Changing an antibody Fv against a Musa troglodytarum hydrolase

The surface that the antibody covered was a largely nonpolar stretch of helices and neighboring strands, bordered by loops and a few charged side chains. It belonged to a hydrolase family 17 protein from Musa troglodytarum, and the sequence used may represent just one domain. Every structure and binding outcome here came from prediction, and none was measured.

Target sequence: MDFFSKIGSPFYINAYPFLAYKSDPDHIDNNYALFRSNAGIHDAKTGLHYDNMFDAQIDAVYAALEATGYGKMEVRVSETGWASGGDENQAGATVQNARTYNFNLRKRLFKKKGTPRRHDGQRWWSRLIFCFV

Starting antibody: VH: QVQLVQSGAEVKKPGSSVKVSCKASGGSFLSLEISWVRQAPGQGLEWMGRIYPLLGVANYAQKFQGRVTITADESTSTAYMELSSLRSEDTAVYYCASYNFLLPTGPRGFDIWGQGTMVTVSS VL: DIQMTQSPSSLSASVGDRVTITCRASQGVSYELAWYQQKPGKAPKLLIYDADTLHTGVPSRFSGSGSGTDFTFTISSLQPEDIATYYCQQSYDSPLTFGGGTKVEIK

Predicted starting complex, target first:
């Protein structure tokens, strides 16, 4: 985490709402993970409201960077995706869900909105996003 | 469910170093915050520092700054805590503890703990 | 650093009693407070996080309340298996800090 943060380069992460959904499908709203309409999740520490898991994961990374002294780094997503199939322990891995995720993510990126924690930036650009099956 | 398994007990001489391992299994290592907490005999809990393996960044309590190094190896899903310049006061049980900071429905506290590693520093 | 002052340091109560432990932070920690139970020779176990949220699988006789600087942990009806030391811990600011612990015993 050290060299790129010192020269002002963005920090690149892989973000996978699918993996979080798969780990707790009984308690994570599928709509929240797929960028569909949902009640959302309130973060009591910040007072911020999240209507999708992708933004929440990015802001969790921003919070961790702040807590470790790297609060001014820009975060960008280099890889994300949703599995389109798998064995019986791959909850939510369907072609329909993978298509929904990829479509809604692409639509959101074209709107160029930030996250709740970084909503004012002209820097919500995602440099390298690979959608995987 | 994530499990954390730590390396075995160690007996060390003053002035030496110890490196304790914490292997994660049964879940996503990169989604964890991994902290190290120690407990001297008959004493309370003392947080030493943490690492976010996804980010490769760590921070430490000021008391341990300069003596502790916390690292993570993604290929083995293992975090390490190395404490140098050991003194008798460092005799303690060392725990790794974690939570999934990317899981929105998960607890916001250390819900998974390793079994502890006794480190005894004696001449 | 945020100092967590826990009281009492020890207590003795009968089975069925209501037990209350308090935790005071030296500065505000919002809701970023957890409670842990530790039995002799064992790692701590998370009971409550975010001041008042019961962790999965924890019996309902355990509860927590408070925000900011003043927090309370309650066992509504003490059971023999609740003999342990209880710790509060703030996660609002680095370094993360624990209270000094409260040892709970049965009379």
């Amino acid at each position: 985490m050290d060299f790129f943060s010192k020269i002002g380069s963005p920090f690149y992460i892989n973000a996978y709402p699918f993996l979080a959904y798969k780990s707790d499908p009984d308690h994570i709203d599928n709509n929240y993970a797929l960028f569909r309409s949902n009640a959302g999740i309130h973060d009591a520490k910040t007072g911020l409201h999240y209507d999708n898991m992708f933004d929440a994961q990015i802001d969790a990374v921003y919070a961790a960077l702040e807590a470790t002294g790297y609060g001014k780094m820009e975060v960008r997503v280099s890889e994300t995706g949703w599995a389109s199939g798998g064995d019986e322990n791959q909850a939510g891995a369907t072609v329909q869900n993978a298509r929904t995720y990829n479509f809604n993510l692409r639509k959101r990126l074209f709107k160029k909105k930030g996250t709740p924690r970084r909503h004012d930036g002209q820097r919500w650009w995602s440099r390298l996003i690979f959608c995987f099956v | 469910q994530v499990q954390l398994v730590q390396s075995g007990a160690e007996v060390k001489k003053p002035g030496s170093s110890v490196k304790v391992s914490c292997k994660a299994s049964g879940g996503s290592f990169l989604s964890l915050e991994i902290s190290w907490v120690r407990q001297a005999p008959g004493q309370g809990l003392e947080w030493m520092g943490r690492i976010y393996p996804l980010l490769g960044v760590a921070n430490y309590a000021q008391k341990f700054q300069g003596r502790v190094t916390i690292t993570a190896d993604e290929s083995t899903s293992t975090a390490y805590m190395e404490l140098s310049s050991l003194r008798s006061e460092d005799t303690a049980v060392y725990y790794c503890a974690s939570y999934n900071f990317l899981l929105p429905t998960g607890p916001r506290g250390f819900d998974i703990w390793g079994q502890g590693t006794m480190v005894t520093v004696s001449s | 650093d945020i100092q967590m002052t826990q009281s009492p340091s020890s207590l003795s109560a009968s089975v069925g009693d209501r037990v209350t432990i308090t935790c005071r932070a030296s500065q505000g920690v919002s809701y970023e407070l957890a409670w842990y139970q530790q039995k002799p020779g064992k790692a701590p176990k998370l009971l409550i996080y975010d001041a008042d949220t019961l962790h999965t699988g924890v019996p309902s006789r355990f509860s927590g309340s408070g925000s900011g600087t003043d927090f309370t942990f309650t066992i509504s009806s003490l059971q023999p298996e609740d003999i342990a030391t209880y710790y509060c811990q703030q996660s609002y600011d680095s370094p993360l800090t624990f209270g000094g612990g409260t040892k709970v015993e049965i009379k």

Residues are numbered sequentially along each chain, without an antibody numbering scheme. Antibody residues are marked heavy-chain or light-chain, and all others belong to the target. Each round was compared with the parent sequence, meaning the best design up to that point.

In the starting model, heavy-chain CDR-H2 lay against target Phe11, Tyr70 and the helix running through Val61 to Thr68. Heavy-chain CDR-H3 reached from that helix toward Asp24, Ile28 and Tyr32, while light-chain Glu32 formed a salt bridge with Lys45.

Round 1 tested a mutant with heavy-chain p.Arg50Tyr and p.Leu54Phe and light-chain p.Glu32Pro and p.Tyr92Arg; predicted binding was greatly diminished. No reliable complex emerged, so there were no new contacts to examine. Light-chain Glu32 had paired with Lys45, while the other replaced residues had only grazed the target. An arginine near Lys45 might have been repelled, but no single change could be blamed.

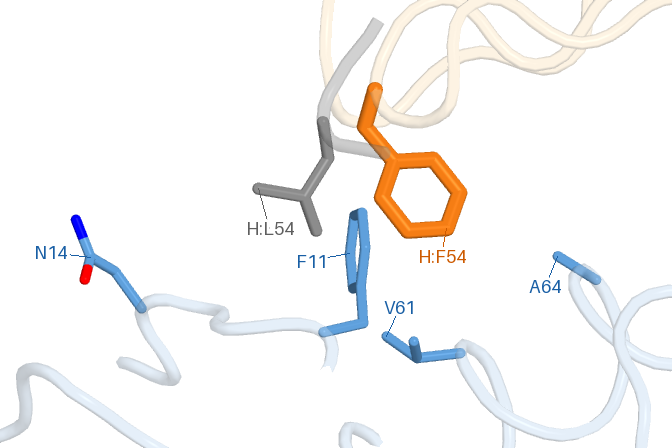
Heavy-chain p.Leu54Phe near target Phe11, Val61 and Ala64, with the old side chain gray, the new one orange and target residues blue. Only one of the repeated predictions is pictured each time, with dashes for its possible hydrogen bonds; some don't hold up in repeat predictions, and the text doesn't count them.

Round 2 checked heavy-chain p.Leu55Ser, p.Gly56Asp and p.Asn59Gln with light-chain p.Ser94Thr in silico; it looked like a major downgrade, without a dependable binding mode. Heavy-chain Leu55 had nestled among Phe11, Val61, Ala64 and Leu65. A small, polar serine would cover that greasy patch poorly, and replacing the adjacent glycine may also have strained the loop.

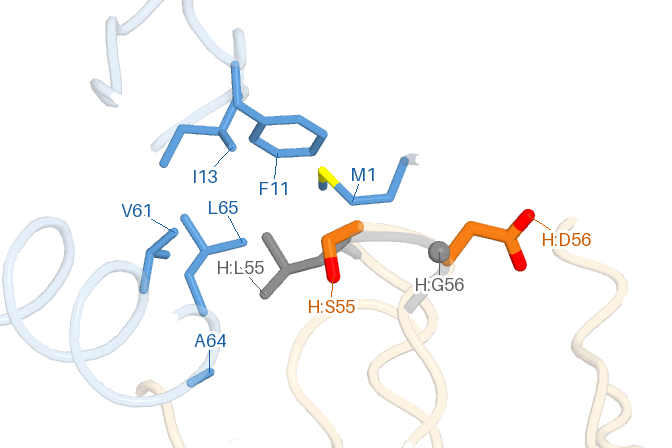
Heavy-chain p.Leu55Ser and p.Gly56Asp, overlaid on the parent's pose near target Phe11, Val61, Ala64 and Leu65.

Round 3's variant, heavy-chain p.Leu55Tyr and p.Thr105Tyr with light-chain p.Glu32Ile, showed a large loss in predicted affinity. It could not be placed with confidence. Tyrosines had replaced both the leucine on the nonpolar patch and a threonine that hydrogen-bonded to Asp24, and the Lys45 salt bridge was no longer possible. Crowding by the rings was one plausible cause.

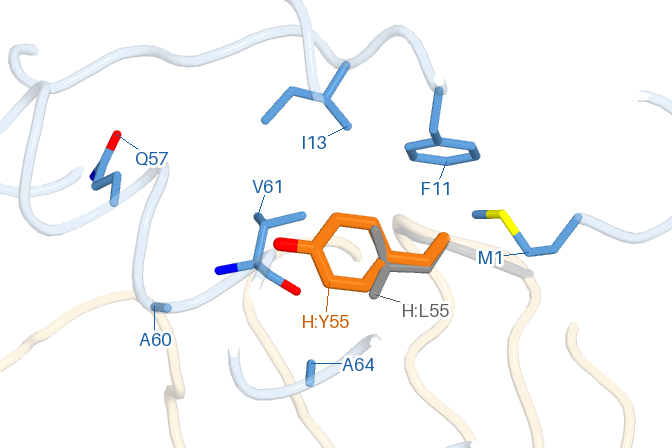
Heavy-chain p.Leu55Tyr, overlaid on the parent's pose near target Phe11, Ile13, Val61 and Ala64.

Round 4's mutant carried only light-chain p.Glu32Ala; predicted binding was enhanced. Alanine gave up the salt bridge but still rested against Lys45. Elsewhere, heavy-chain Phe101 gained contact with Ala64, and hydrogen bonds appeared from heavy-chain Asn59 to the Ala67 backbone and from the heavy-chain Leu102 backbone to Gln57. Heavy-chain Thr105 let go of Asp24 and His27, and heavy-chain Pro104 left Ile41.

An exposed salt bridge often earns little, because both charges must shed water to form it. The smaller side chain may have let the whole Fv settle more favorably. This variant became the parent sequence.

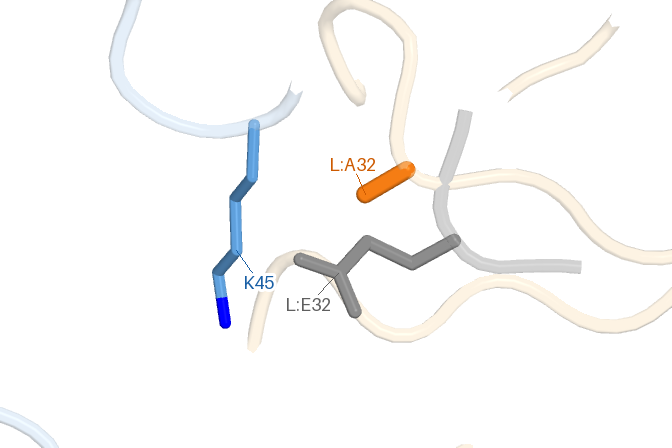
Light-chain p.Glu32Ala beside target Lys45.

Round 5 checked heavy-chain p.Val57Ile and p.Leu103Tyr with light-chain p.Tyr92Met in silico; it looked like an upgrade. Heavy-chain Ile57 kept valine's contacts with Thr68 and Tyr70 and also reached Phe3. Heavy-chain Tyr103 lay against Ala20, which leucine had only brushed, and light-chain Met92 preserved a backbone hydrogen bond to Lys45. Broader nonpolar coverage perhaps outweighed the loss of the hydrogen bonds gained in round 4. All three changes were carried forward.

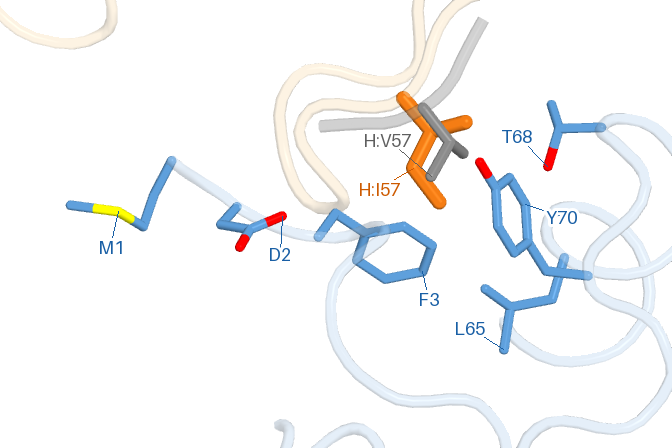
Heavy-chain p.Val57Ile near target Phe3, Thr68 and Tyr70.

Round 6's variant, heavy-chain p.Ala58Pro and p.Pro104Ala with light-chain p.Ser30Pro and p.Met92Tyr, showed a gain in predicted affinity. The changed residues themselves explained little. Heavy-chain Pro58 only skimmed Thr68, heavy-chain Ala104 lost proline's contact with Ala56, and light-chain Pro30 gave up serine's hydrogen bonds to the backbone of Ala44 and Lys45. The restored light-chain Tyr92 held Lys45 as methionine had.

However, heavy-chain Leu54 now met Phe11, and heavy-chain Thr105 hydrogen-bonded to Tyr32 and touched Tyr50. Since proline restricts the backbone, adding and removing it may have reshaped the loops to their neighbors' benefit. All four changes entered the parent sequence.

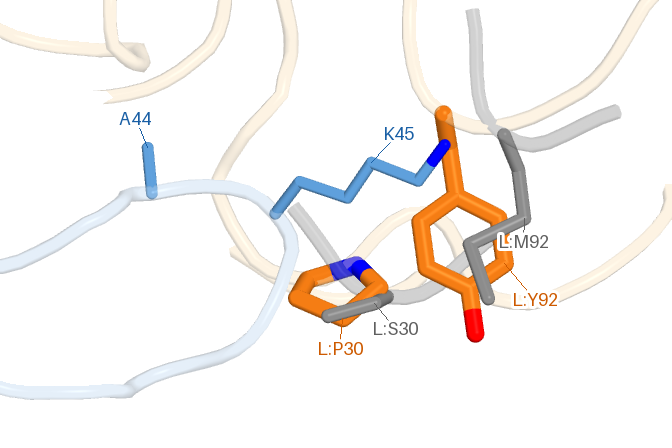
Light-chain p.Met92Tyr and p.Ser30Pro beside target Ala44 and Lys45.

Round 7's mutant combined heavy-chain p.Pro58Ile with light-chain p.Tyr31Asn, p.Asp50Asn and p.Ser91Asp; predicted binding was sharply diminished. Light-chain Asn31 lacked tyrosine's backbone hydrogen bond to Ala44, and light-chain Asn50 drew away from that residue, although light-chain Asp91 gained a backbone bond to Lys45. Heavy-chain Leu54 lost Phe11 and heavy-chain Leu55 lost Ala64, suggesting that both ends of the interface had loosened. The parent sequence stayed.

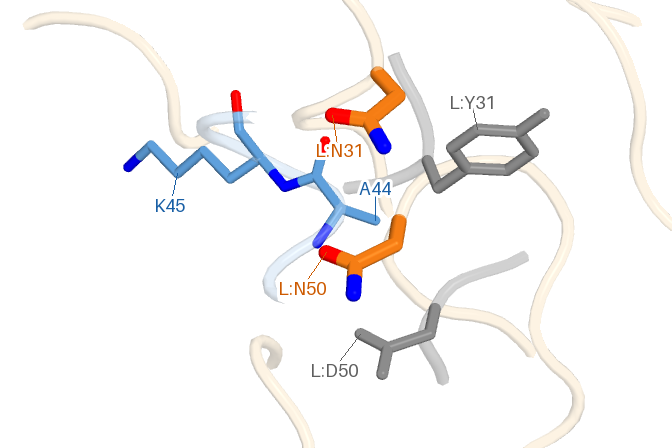
Light-chain p.Tyr31Asn and p.Asp50Asn beside target Ala44 and Lys45.

Round 8 checked heavy-chain p.Tyr103Leu and p.Thr105Tyr with light-chain p.Pro30Ser and p.Asp93Gly in silico; it looked like a downgrade. Heavy-chain Leu103 gave up tyrosine's firm contact with Leu19 and Ala20. Heavy-chain Tyr105 kept Ile41 but lost threonine's hydrogen bond to Tyr32 and its contacts with Tyr50 and Ala56, so the site probably suited a compact side chain. Light-chain Ser30 regained a bond to the Ala44 backbone, which evidently did not compensate.

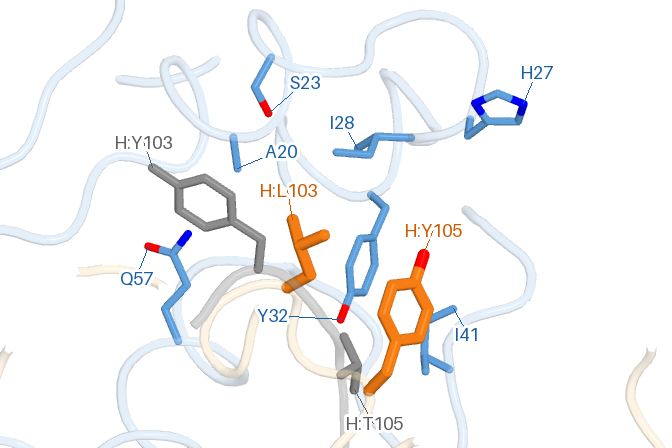
Heavy-chain p.Thr105Tyr and p.Tyr103Leu near target Ala20, Ile28, Tyr32 and Ile41.

Round 9's variant, heavy-chain p.Tyr52Lys with light-chain p.Pro30Arg and p.Thr56Ser, showed a steep loss in predicted affinity and gave no trustworthy complex. The two light-chain positions had been peripheral, whereas heavy-chain Tyr52 had lain against Ala64 and Thr68. Trading its flat ring for a flexible, charged chain on an uncharged stretch of helix was a likely contributor.

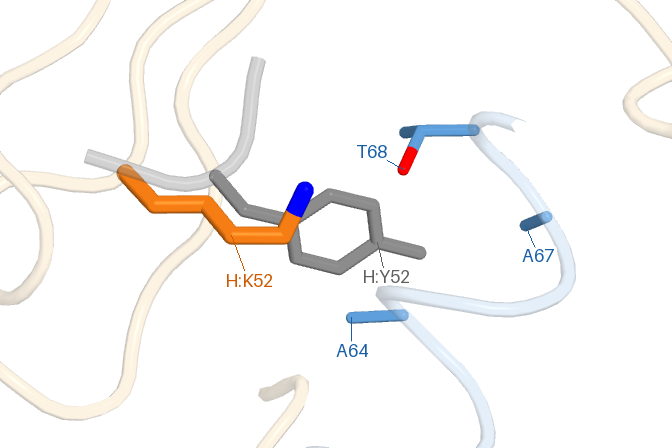
Heavy-chain p.Tyr52Lys near target Ala64, Ala67 and Thr68.

Round 10's mutant carried heavy-chain p.Tyr52Phe, p.Leu55Phe and p.Asn59Pro; predicted binding was diminished. Heavy-chain Phe52 preserved the ring's contacts, and heavy-chain Phe55 exchanged Met1 for Phe4 and Val61. Yet heavy-chain Ile57 came away from Thr68 and Tyr70, and heavy-chain Thr105 lost its bond to Tyr32. The larger residue or the new proline may have shifted the loop, so that local gains came at a cost to neighbors.

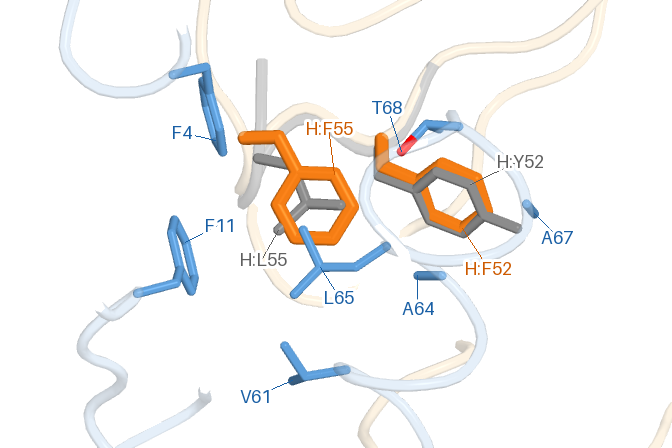
Heavy-chain p.Leu55Phe and p.Tyr52Phe near target Phe4, Phe11, Val61, Ala64 and Thr68.

Round 11 checked heavy-chain p.Tyr52Gly, p.Ile57Val and p.Tyr103Phe with light-chain p.Tyr92Arg in silico; it looked like a severe downgrade, and the pose was unresolved. Glycine removed the ring that had covered Ala64 and Thr68. That seemed a likelier cause than the two conservative heavy-chain changes, although the arginine near Lys45 could also have mattered.

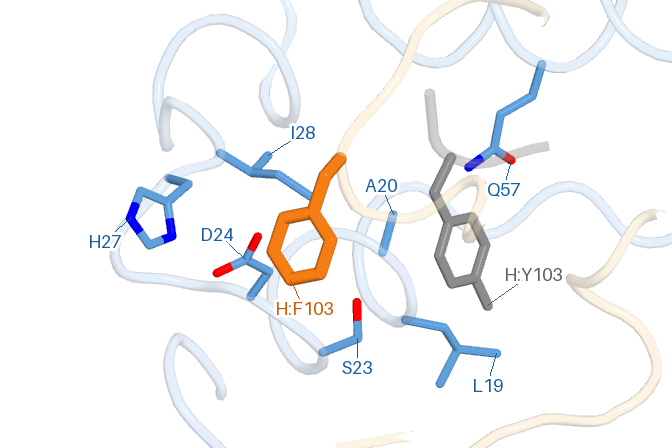
Heavy-chain p.Tyr103Phe, overlaid on the parent's pose near target Leu19, Ala20 and Ser23.

Round 12's variant, heavy-chain p.Pro107Asn with light-chain p.Tyr31Lys and p.Tyr92Lys, showed essentially no change in predicted affinity. Heavy-chain Asn107 lost contact with Lys45, and light-chain Lys31 merely brushed Ala44, without the earlier backbone bond. Light-chain Lys92 kept only its backbone bond to Lys45. This edge therefore seemed fairly tolerant, even of positive charge, which weakened repulsion as an explanation for rounds 1 and 11. The parent sequence was retained.

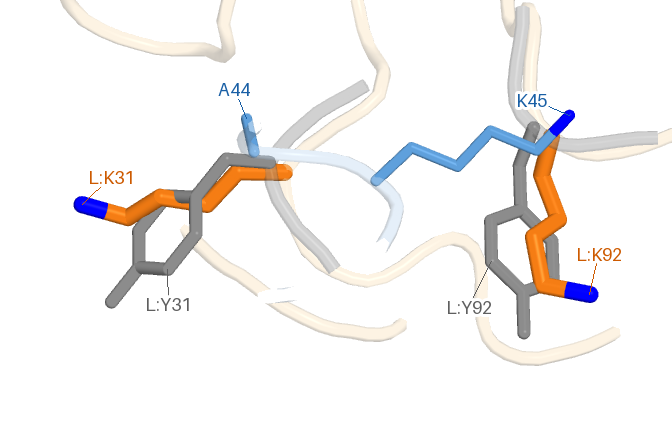
Light-chain p.Tyr92Lys and p.Tyr31Lys beside target Ala44 and Lys45.

Round 13's mutant carried heavy-chain p.Tyr52Ile, p.Leu54Phe and p.Thr105Lys; predicted binding was greatly diminished, with no credible placement. Each change disturbed an existing contact: the ring on Ala64 and Thr68, the leucine on Phe11, and the threonine among Tyr32, Ile41, Tyr50 and Ala56. A long, charged lysine would probably fit that last site poorly.

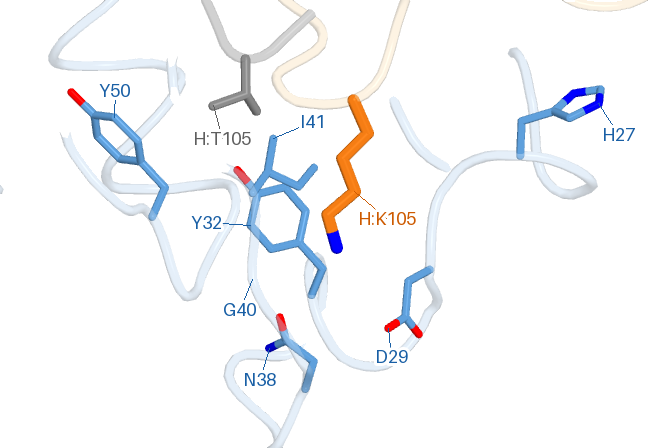
Heavy-chain p.Thr105Lys, overlaid on the parent's pose near target Tyr32, Ile41 and Tyr50.

Round 14 checked light-chain p.Ala32Trp alone in silico; it looked like a major downgrade. Tryptophan still touched Lys45 and even added a hydrogen bond to its backbone. However, light-chain Tyr31 lost its bond to Ala44, and heavy-chain Thr105 lost its bond to Tyr32 and its contact with Tyr50. The bulky ring may have acted as a wedge. Together with round 4, this suggested that a small side chain mattered more here than an extra polar interaction.

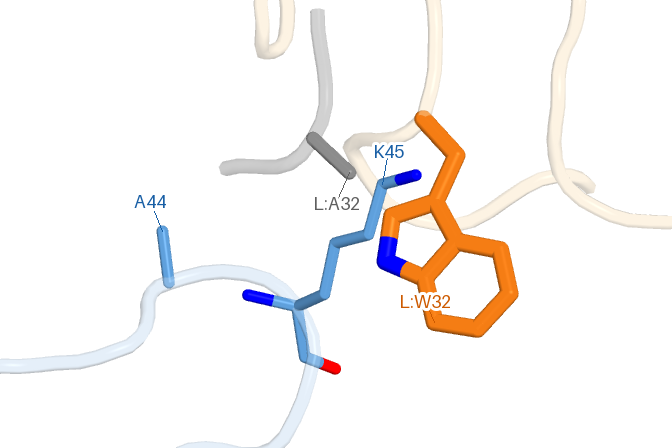
Light-chain p.Ala32Trp beside target Ala44 and Lys45.

Round 15's variant, heavy-chain p.Leu54Phe and p.Tyr103Gly with light-chain p.Tyr31Asn, showed a large loss in predicted affinity, and its position on the target was uncertain. Glycine left no side chain to cover Leu19 and Ala20 and may have made CDR-H3 floppier. The other two changes had each appeared in poorly performing variants before, though never alone.

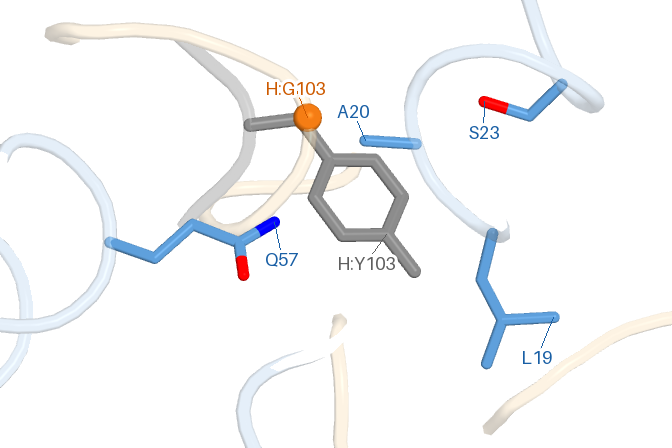
Heavy-chain p.Tyr103Gly near target Leu19, Ala20 and Ser23.

Round 16's mutant combined heavy-chain p.Tyr103Lys and p.Gly106Ser with light-chain p.Tyr31Val and p.Tyr92Ser; predicted binding was diminished. Heavy-chain Lys103 traded Leu19 and Ala20 for a salt bridge to Asp24, and heavy-chain Ser106 and Thr105 both hydrogen-bonded to Asp43. Meanwhile, heavy-chain Thr105 lost Ile41 and its bond to Tyr32, heavy-chain Leu102 left Gln57, and light-chain Val31 lacked the backbone bond to Ala44. The new polar pairs apparently did not repay what was lost.

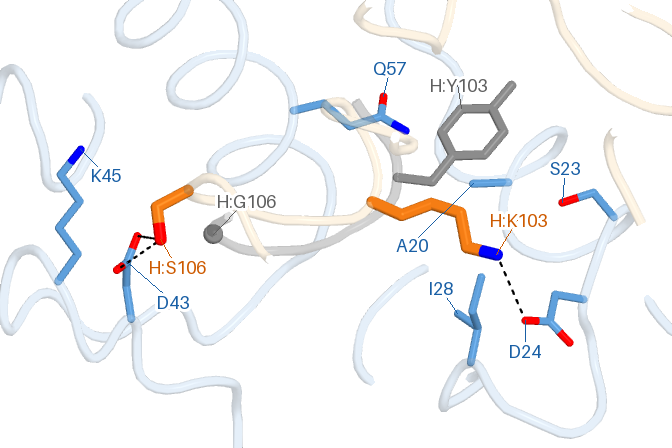
Heavy-chain p.Tyr103Lys and p.Gly106Ser near target Ala20, Asp24, Asp43 and Lys45.

Round 17 checked heavy-chain p.Arg50Met, p.Leu54Lys and p.Leu102Asn with light-chain p.Tyr31Phe in silico; it looked like a severe downgrade and yielded no reliable complex. The leucines that had rested on Phe11 and Gln57 became charged and polar, respectively. Lost nonpolar contact was a reasonable guess, though the other changes could not be excluded.

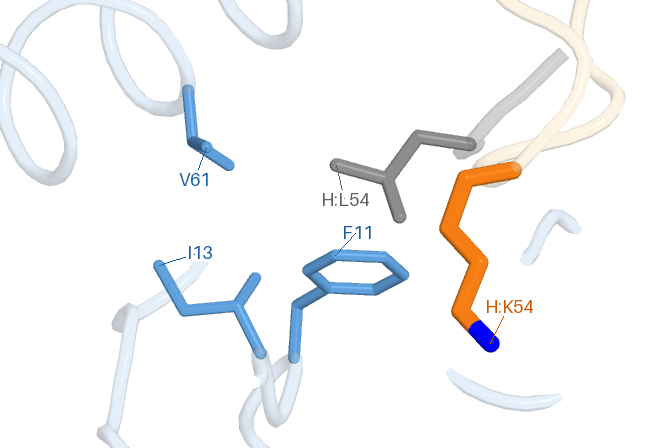
Heavy-chain p.Leu54Lys, overlaid on the parent's pose near target Phe11, Ile13 and Val61.

The best design overall was the parent sequence from round 6, which was predicted to bind far better than the start and had a confidently modelled interface. It carried heavy-chain p.Val57Ile, p.Ala58Pro, p.Leu103Tyr and p.Pro104Ala, and light-chain p.Ser30Pro and p.Glu32Ala.

Final antibody: VH: QVQLVQSGAEVKKPGSSVKVSCKASGGSFLSLEISWVRQAPGQGLEWMGRIYPLLGIPNYAQKFQGRVTITADESTSTAYMELSSLRSEDTAVYYCASYNFLYATGPRGFDIWGQGTMVTVSS VL: DIQMTQSPSSLSASVGDRVTITCRASQGVPYALAWYQQKPGKAPKLLIYDADTLHTGVPSRFSGSGSGTDFTFTISSLQPEDIATYYCQQSYDSPLTFGGGTKVEIK

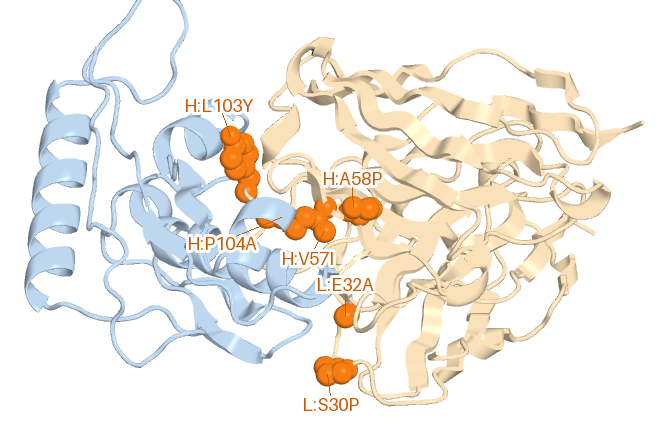
The whole final complex, with the target pale blue, the antibody pale orange and side chains that differ from the start as orange spheres.

The predictions favored well-fitted nonpolar coverage of this target. In heavy-chain CDR-H2, that meant an aromatic ring at position 52 against Ala64 and Thr68, leucines at 54 and 55 around Phe11, and isoleucine at 57 against Met1, Thr68 and Tyr70. In heavy-chain CDR-H3, it meant Phe101 and Leu102 along the helix from Gln57 to Ala64, Tyr103 over Leu19 and Ala20, and a compact Thr105 whose hydroxyl could reach Tyr32. These preferences were inferred from contacts and grouped changes.

At the Ala44 and Lys45 loop, the predictions favored a small alanine at light-chain position 32, the only position tested on its own. Light-chain positions 31 and 92 supplied backbone hydrogen bonds and seemed more forgiving of side-chain changes. The predictions argued against bulk at light-chain 32 or heavy-chain 105, against polar or charged replacements on the nonpolar patches, and against adding a salt bridge or hydrogen bond at the expense of the surrounding fit.